Meeting an acidic helical surface: a nanobody against a NifU family protein

How does a binder grip a surface that is both greasy and strongly negative? The target is a NifU family protein from a Deltaproteobacteria bacterium. Its site is built mostly from helices, with acids E6, D10, E61 and E62 near a nonpolar patch that includes M11, V12, A15, V55 and L58. A binder must answer the charge without leaving the patch uncovered. The binder here is a nanobody, whose three CDR loops do most of the touching; residues are numbered straight along each chain. All structures and binding effects below are calculated, not observed in an experiment. Each step tests swaps on the baseline, the best design so far.

Target: MEAVQEILDDMVRPALQGDGGDITLLRIEGPDVYVRLVGACSTCPSSIMTMKMGVEALLREEFPQMRELIQVD
Starting nanobody: QVQLVESGGGLVQAGGSLRLSCAASGFTISLFTPYWYRQAPGKEREWVAAITSRRGHTRYADSVKGRFTISRDNAKNTVYLQMNSLKPEDTAVYYCNVRRMPSASLILRYWGQGTQVTVSA

Structure prediction before any mutation:
Amino acid sequence: MEAVQEILDDMVRPALQGDGGDITLLRIEGPDVYVRLVGACSTCPSSIMTMKMGVEALLREEFPQMRELIQVD
Amino acid sequence: QVQLVESGGGLVQAGGSLRLSCAASGFTISLFTPYWYRQAPGKEREWVAAITSRRGHTRYADSVKGRFTISRDNAKNTVYLQMNSLKPEDTAVYYCNVRRMPSASLILRYWGQGTQVTVSA
């Protein structure tokens, strides 16, 4: 939990906030990480999907044991 | 023009110490999160250490915890790995890597060429 939150705060949130969005860590269940993603247009699915894909790619490099990043609206 | 150059590797007796340096040019290392990796002959590259860019919190692989220390000097645009109590199993090519996420759709990664560390029994 703490290591995931640290990476989100250090590297991910500044990037998302620069694009007009943000991310909140909700919980970790086994190999899965649950987050809430907000984009510049919170109802734009393609914007949210792009953010999710980028964040998931970074987290897999940081934590190879992670299976899936799960967006909760 | 972007470059990472590792130095400080060499041959050392077991129990000895080495300090690796990773000097950045063409970019500001304080904007990136630094990592050290190593690759022993015939093995996959493994993560060794990381230090967060904003708060400077450090993380280490279990195999090196307590013996290695990652640090950085932003004024010198350089990342360090202090390796103490070296063991023969620490023998590897050590790589400096930095990562930055400038936007939601881009991850920048730069790798150094590596520096050899050999620990004799």
């Amino acid at each position: 939990m703490e290591a995931v939150q640290e990476i989100l705060d250090d590297m991910v949130r500044p990037a998302l906030q620069g694009d007009g969005g943000d991310i909140t860590l909700l919980r970790i269940e086994g190999p899965d990480v649950y987050v809430r993603l907000v984009g510049a247009c919170s109802t734009c699915p393609s914007s949210i999907m792009t953010m999710k894909m980028g964040v998931e790619a970074l987290l897999r490099e940081e934590f190879p044991q992670m299976r899936e990043l799960i967006q909760v609206d | 023009q972007v470059q990472l150059v590792e130095s400080g590797g060499g041959l050392v007796q077991a129990g000895g110490s080495l300090r690796l340096s990773c000097a950045a040019s063409g970019f500001t290392i304080s904007l990136f999160t630094p990592y050290w990796y190593r690759q022993a002959p015939g093995k996959e590259r493994e993560w060794v250490a990381a230090i967060t860019s904003r708060r400077g919190h450090t993380r280490y692989a279990d195999s090196v915890k307590g013996r290695f220390t990652i640090s950085r000097d932003n004024a010198k645009n350089t990342v360090y790995l202090q390796m103490n109590s070296l063991k023969p199993e620490d023998t590897a090519v050590y790589y400096c890597n930095v990562r930055r996420m400038p936007s939601a759709s881009l991850i920048l990664r730069y790798w150094g060429q590596g520096t050899q560390v050999t620990v004799s029994a």

1. Q: R54 in CDR2 makes a backbone H-bond to the target's D10 and packs against P14. What does R54N do?
A: It is predicted to impair binding, so the baseline stays. N54 has no reliably modelled contacts to compare. The swap removes a positive charge beside an acid, which probably costs some attraction.

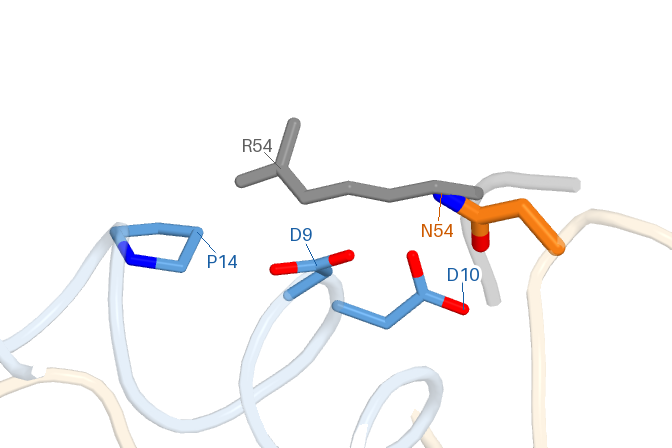
Close-up of R54N near the target's D9, D10 and P14, with the old side chain gray, the new one orange and the target blue. Dashes in these pictures mark polar contacts in a single prediction; the description keeps to bonds found in a majority of the models.

2. Q: S53, next door in CDR2, H-bonds to the target's D10 through both backbone and side chain. What if S53Y and R54Y go in together?
A: The pair is less likely to bind, by the model, and is not kept. The interface around both tyrosines is too uncertain to read. Losing the charge of R54 may again matter, but the step cannot divide the blame.

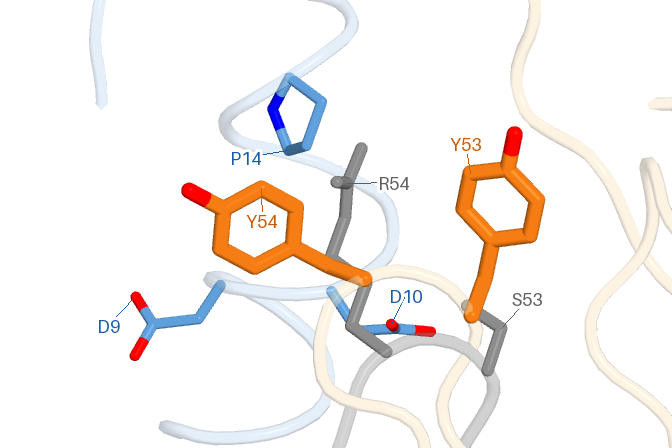
Close-up of S53Y and R54Y, with the target's D9, D10 and P14.

3. Q: Y35 in CDR1 H-bonds to the target's E62 and packs on it. How does Y35W fare alongside S53G?
A: The double swap is predicted to destabilize the complex; the baseline holds. Neither new residue has a dependable modelled contact. G53 has no side chain to H-bond to D10, a likely loss, though W35 may contribute too.

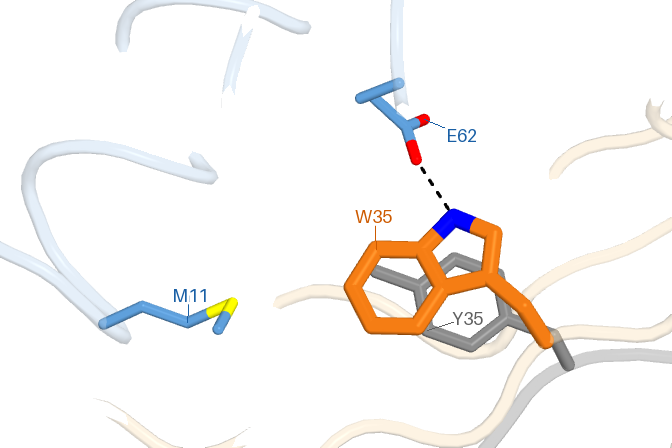
Close-up of Y35W beside the target's M11 and E62.

4. Q: T52 in CDR2 packs on the target's E6 and D10, while P102 in CDR3 lies at the edge of contact with A15. What do T52H and P102S change?
A: Almost nothing: predicted binding is about the same, and the baseline is left as it was. H52 packs on I7 and D10 instead, and S102 still only grazes A15. Elsewhere, A104 loses its backbone H-bond to D19 and I107 its packing on A57. The contacts don't show why the balance comes out even.

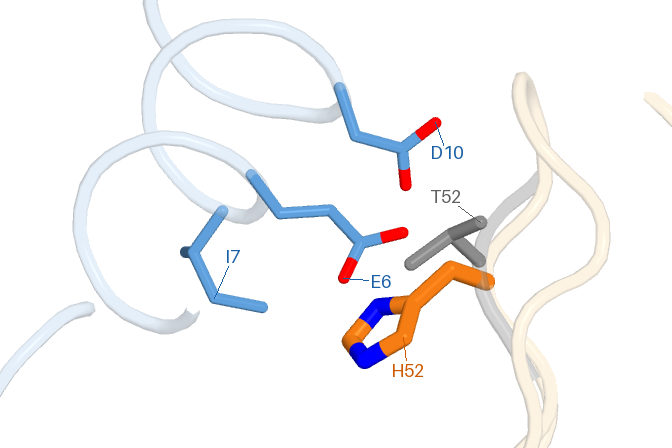
Close-up of T52H, with the target's E6, I7 and D10.

5. Q: R109, late in CDR3, forms a salt bridge with the target's E61. Can an aromatic ring replace it, as R109Y?
A: By the model, this version is less likely to bind, and R109 remains. No trustworthy contact is seen for Y109. Tyrosine is normally uncharged, so the salt bridge cannot survive, which probably explains the loss.

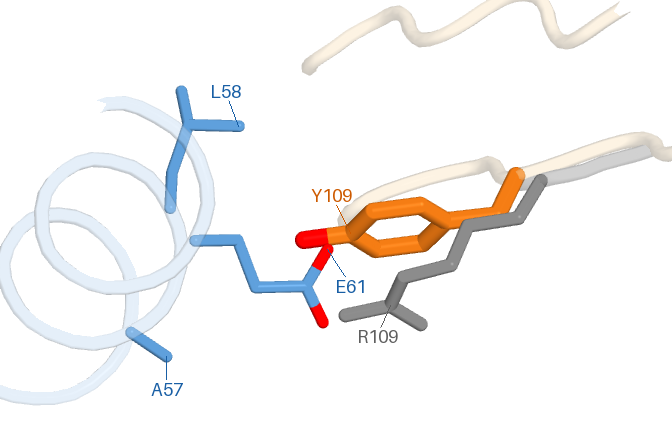
Close-up of R109Y near the target's A57, L58 and E61.

6. Q: R99 in CDR3 forms salt bridges with the target's E61 and E62. What happens if the charge stays but the side chain changes, as R99K?
A: The swap is predicted to improve binding, and K99 joins the baseline. K99 keeps the salt bridge with E61, gives up the one with E62 and packs on M11. Around it, Y37 gains an H-bond to the backbone of E61, W47 packs on E62 and R59 on A3, while Y35 loses its contacts with E62 and I107 its packing on A57. Keeping a positive charge while adding nonpolar contact may be what helps.

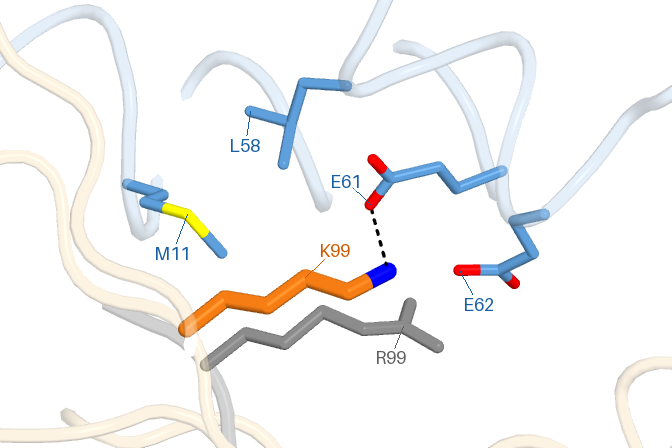
Close-up of R99K, with the target's M11, L58, E61 and E62.

7. Q: H57 in CDR2 H-bonds to the target's E6; in CDR3, A104 packs on L16, D19 and M51, and S105 just reaches T50. What do H57N, A104Y and S105G do together?
A: They are predicted to impair binding severely, and none is kept. The new contacts cannot be read with confidence. Tyrosine is far bulkier than alanine, so crowding at 104 is one possible cause among three swaps.

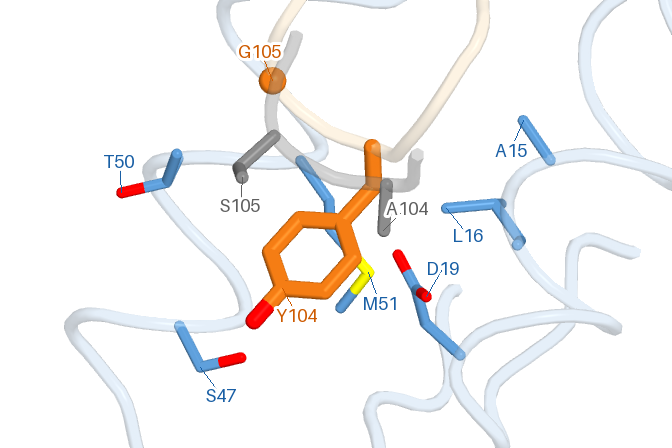
Close-up of A104Y and S105G around the target's A15, L16, D19, S47, T50 and M51.

8. Q: T33 in CDR1 H-bonds to the target's D10 and packs on M11. Would the greasier T33I serve as well?
A: No: the complex is predicted to be strongly destabilized, and T33 stays. I33 has no contacts the model is sure of. Its side chain cannot H-bond, so D10 probably loses a polar partner.

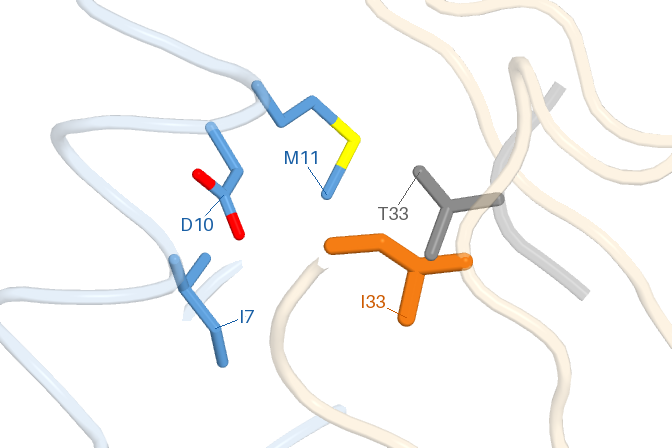
Close-up of T33I, with the target's I7, D10 and M11.

9. Q: R59 in CDR2 forms salt bridges with the target's E6 and E62 and packs on A3 and I7; S103 in CDR3 skims A15 and D19. What follows from H57F, R59K and S103T?
A: The triple swap is much less likely to bind, by the model, and the baseline stands. The placement of the new side chains is unsure. F57 cannot replace the H-bond from H57 to E6, a plausible part of the loss, but the three effects are not separated.

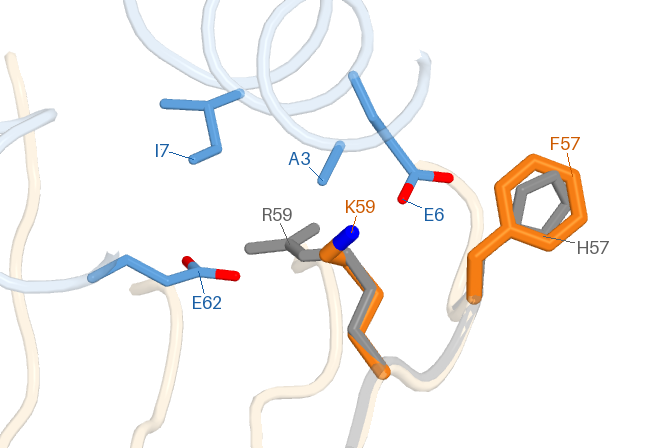
Close-up of H57F and R59K, the variant laid onto the earlier design's pose, with the target's A3, E6, I7 and E62.

10. Q: What if T33Y, S53R and K99H arrive at once, touching the region of the target's D10, M11 and E61?
A: Predicted binding drops sharply, and all three are dropped. The old H-bonds to D10 and the salt bridge from K99 to E61 have no dependable replacements. Histidine is often uncharged near neutral pH, so K99H may weaken the pull on E61; the other two swaps could matter as much.

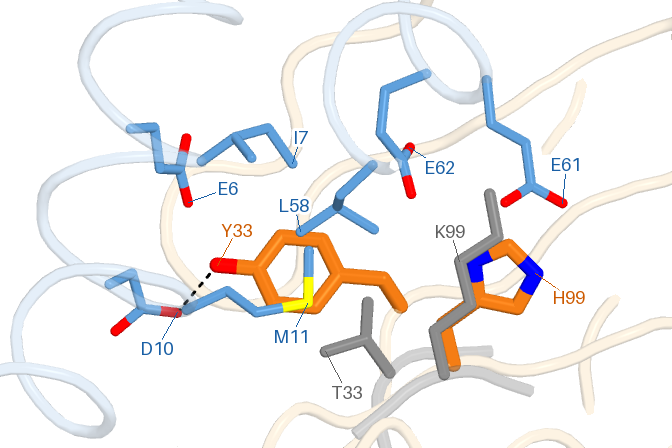
Close-up of T33Y and K99H among the target's E6, I7, D10, M11, L58, E61 and E62.

11. Q: In CDR3, I107 packs on the target's G54 and S105 just touches T50. How do S105V and I107L do?
A: The pair is predicted to impair binding, so the baseline is unchanged. V105 now packs on T50 and L107 on L58. Y35 regains its H-bond and packing with E62, and K99 packs on E61, but W47 lets go of E62 and K99 of M11. The contacts, some gained and some lost, don't explain the result.

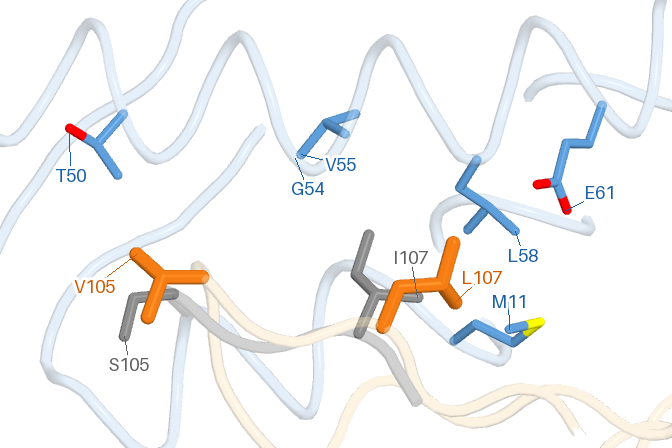
Close-up of S105V and I107L, with the target's M11, T50, G54, V55, L58 and E61.

12. Q: M101 in CDR3 packs on the target's M11, V12 and A15. What does M101F do, with S53R and S103N?
A: This combination is predicted to destabilize the complex greatly, and is set aside. None of the three has a clearly modelled new contact. Phenylalanine is nonpolar too, but more rigid than methionine, so it may fit this patch less well; the step cannot single it out.

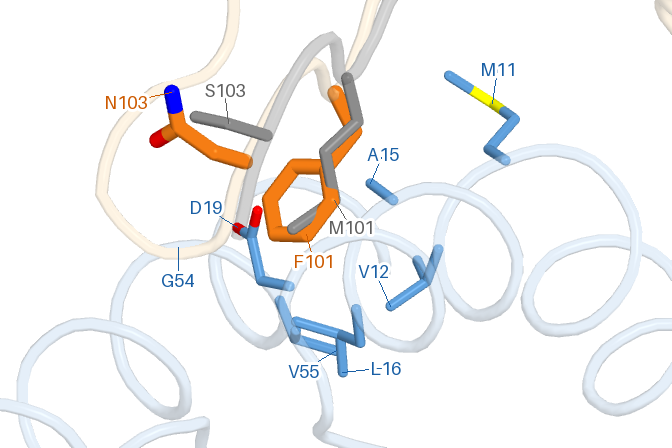
Close-up of M101F and S103N near the target's M11, V12, A15, L16, D19, G54 and V55.

13. Q: T52 now packs on the target's D10, H57 H-bonds to E6 and S105 lies near T50. What do T52V, H57N and S105D bring?
A: By the model, binding becomes far less likely, and the baseline holds. The new contacts are again unclear. S105D adds negative charge to a binder facing an acidic surface, a possible handicap, but all three swaps are suspects.

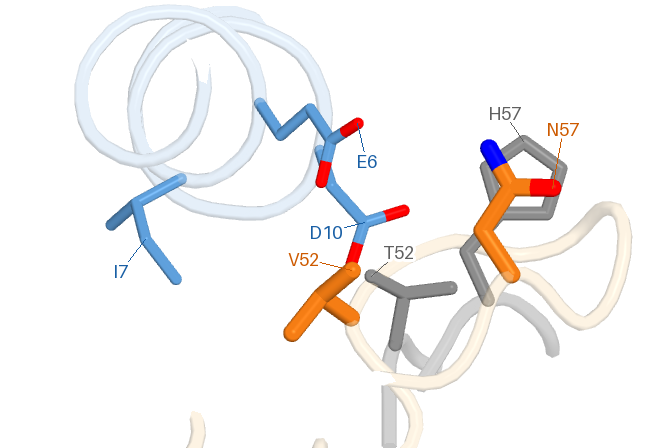
Close-up of T52V and H57N, with the target's E6, I7 and D10.

14. Q: What if T33N keeps a small polar residue in CDR1 while CDR3 takes P102E and S105R?
A: The trio is predicted to stabilize the complex, and becomes the new baseline. N33 keeps both the H-bond to the target's D10 and the packing on M11. E102 still only brushes A15, while R105 packs on T50. Y35 regains its H-bond and packing with E62; Y37, W47 and R59 lose contacts with E61, E62 and A3 respectively. The longer R105 probably adds contact, but the credit stays shared.

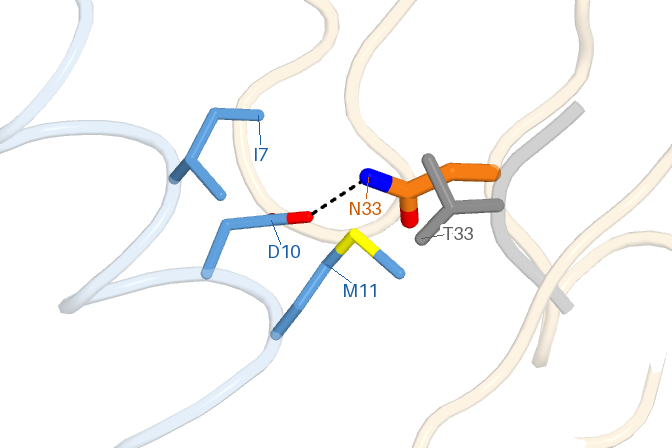
Close-up of T33N, with the target's I7, D10 and M11.

15. Q: Y35 H-bonds to the target's E62, and T52 H-bonds to E6. What do Y35R and T52D do?
A: They make binding less likely, by the model, and neither is kept. R35 gains a salt bridge with E62, yet D52 sits close to E6 and D10 with the same negative charge. That repulsion probably outweighs the gain. H-bonds from N33 and S53 to D10 also vanish, as does the packing of H57 on E6.

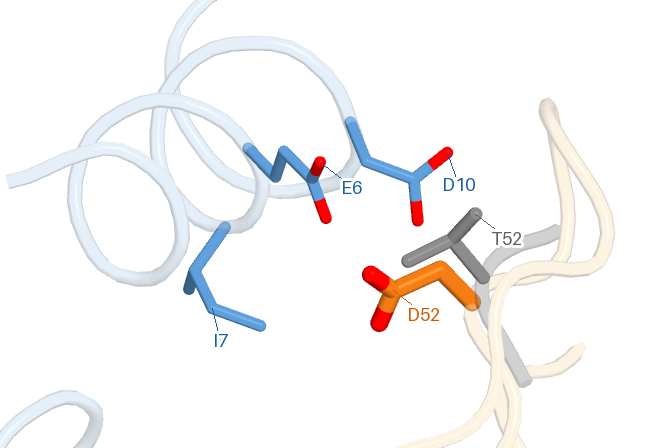
Close-up of T52D facing the target's E6, I7 and D10.

16. Q: R54 now also H-bonds to the backbone of the target's D10. Can a small polar residue do the job, as R54T?
A: It is predicted to impair binding, and R54 is retained. T54 keeps a backbone H-bond to D10, adds a side-chain one and still packs there, but loses P14. Since D10 remains well contacted, the missing positive charge is the likelier cause.

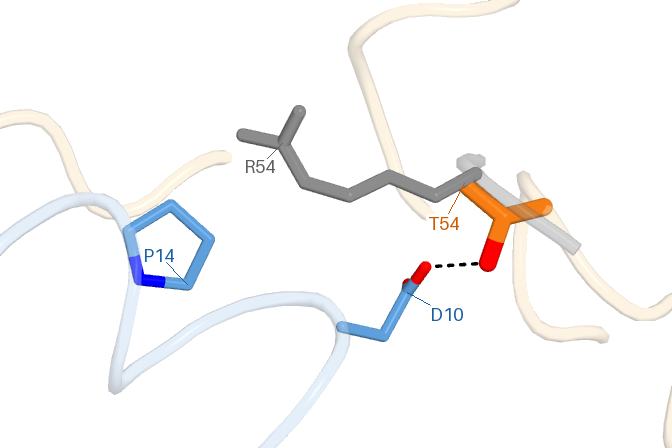
Close-up of R54T, with the target's D10 and P14.

17. Q: What happens when Y35H in CDR1 and H57Y in CDR2 trade their residue types?
A: Predicted binding improves, and both swaps enter the baseline. H35 keeps the H-bond and packing with the target's E62. Y57 gives up E6 and packs on E2 and A3 instead. N33 turns from D10 to H-bond with E62, and W47 packs on P64, while T52 and S53 lose contacts with D10. The broad ring of Y57 may help by covering A3, though the swaps were not tested apart.

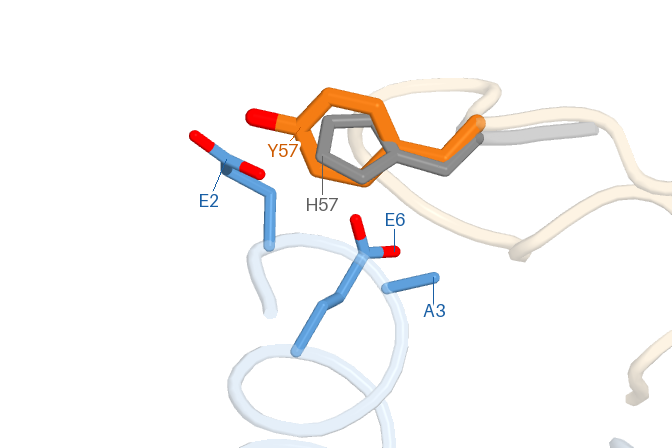
Close-up of H57Y, the old binder laid onto the new pose, with the target's E2, A3 and E6.

18. Q: What do H35Y, E102P and R105A do to this baseline?
A: They are predicted to destabilize the complex, so the baseline survives. Y35 keeps both contacts with the target's E62, and P102 still just meets A15, but A105 barely reaches T50. N33 swings back from E62 to D10, T52 and S53 regain contacts with D10, and W47 loses P64. The shorter A105 probably gives up useful contact, though the other swaps may share the cost.

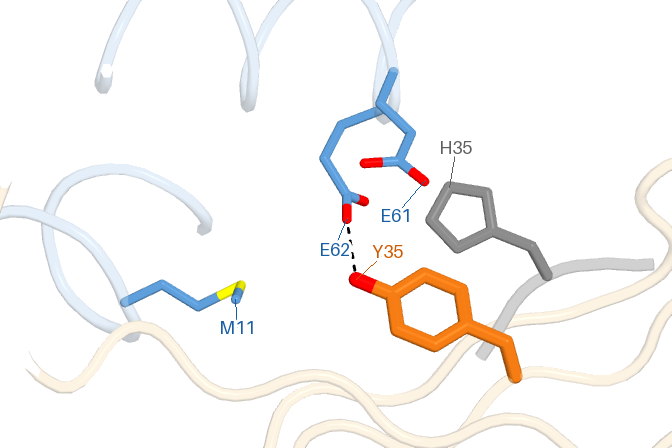
Close-up of H35Y, with the target's M11, E61 and E62.

The best design is therefore the one from step 17, carrying T33N, Y35H, H57Y, R99K, P102E and S105R. It is predicted to bind far better than the start, though its modelled interface earns only moderate confidence.

Final nanobody: QVQLVESGGGLVQAGGSLRLSCAASGFTISLFNPHWYRQAPGKEREWVAAITSRRGYTRYADSVKGRFTISRDNAKNTVYLQMNSLKPEDTAVYYCNVKRMESARLILRYWGQGTQVTVSA

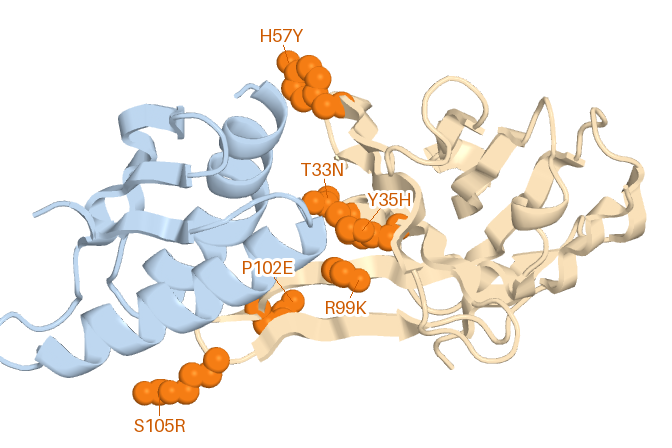
The whole final complex, target pale blue and binder pale orange, with side chains that differ from the start as orange spheres.

What does this target want from a binder? The predictions favor positive charge facing its acids. R109 pairs with E61, and replacing it alone hurts. Position 99 also needs a positive charge for E61, and lysine does better there than arginine. R54 faces D10, and every replacement tried is worse, even one that keeps its H-bonds. R59 pairs with E62 in the final model, but its one swap came in a group, so its need is less certain.

Between these charges, position 33 favors a small polar side chain: isoleucine alone is strongly unfavorable, while asparagine appears in an improved group. S53 is best left alone, since every group that changes it does worse. Histidine at 35 and tyrosine at 57 are favored as a pair. In CDR3, M101 covers the nonpolar patch around V12, A15 and V55, with small A104 and long R105 near T50; the support for these three comes only from grouped swaps.

What to avoid is added negative charge near E6 and D10, loss of the positive residues, and bulk at 104, the last a tentative lesson. E102 shows that an acid can be tolerated at the edge, where it hardly touches the target.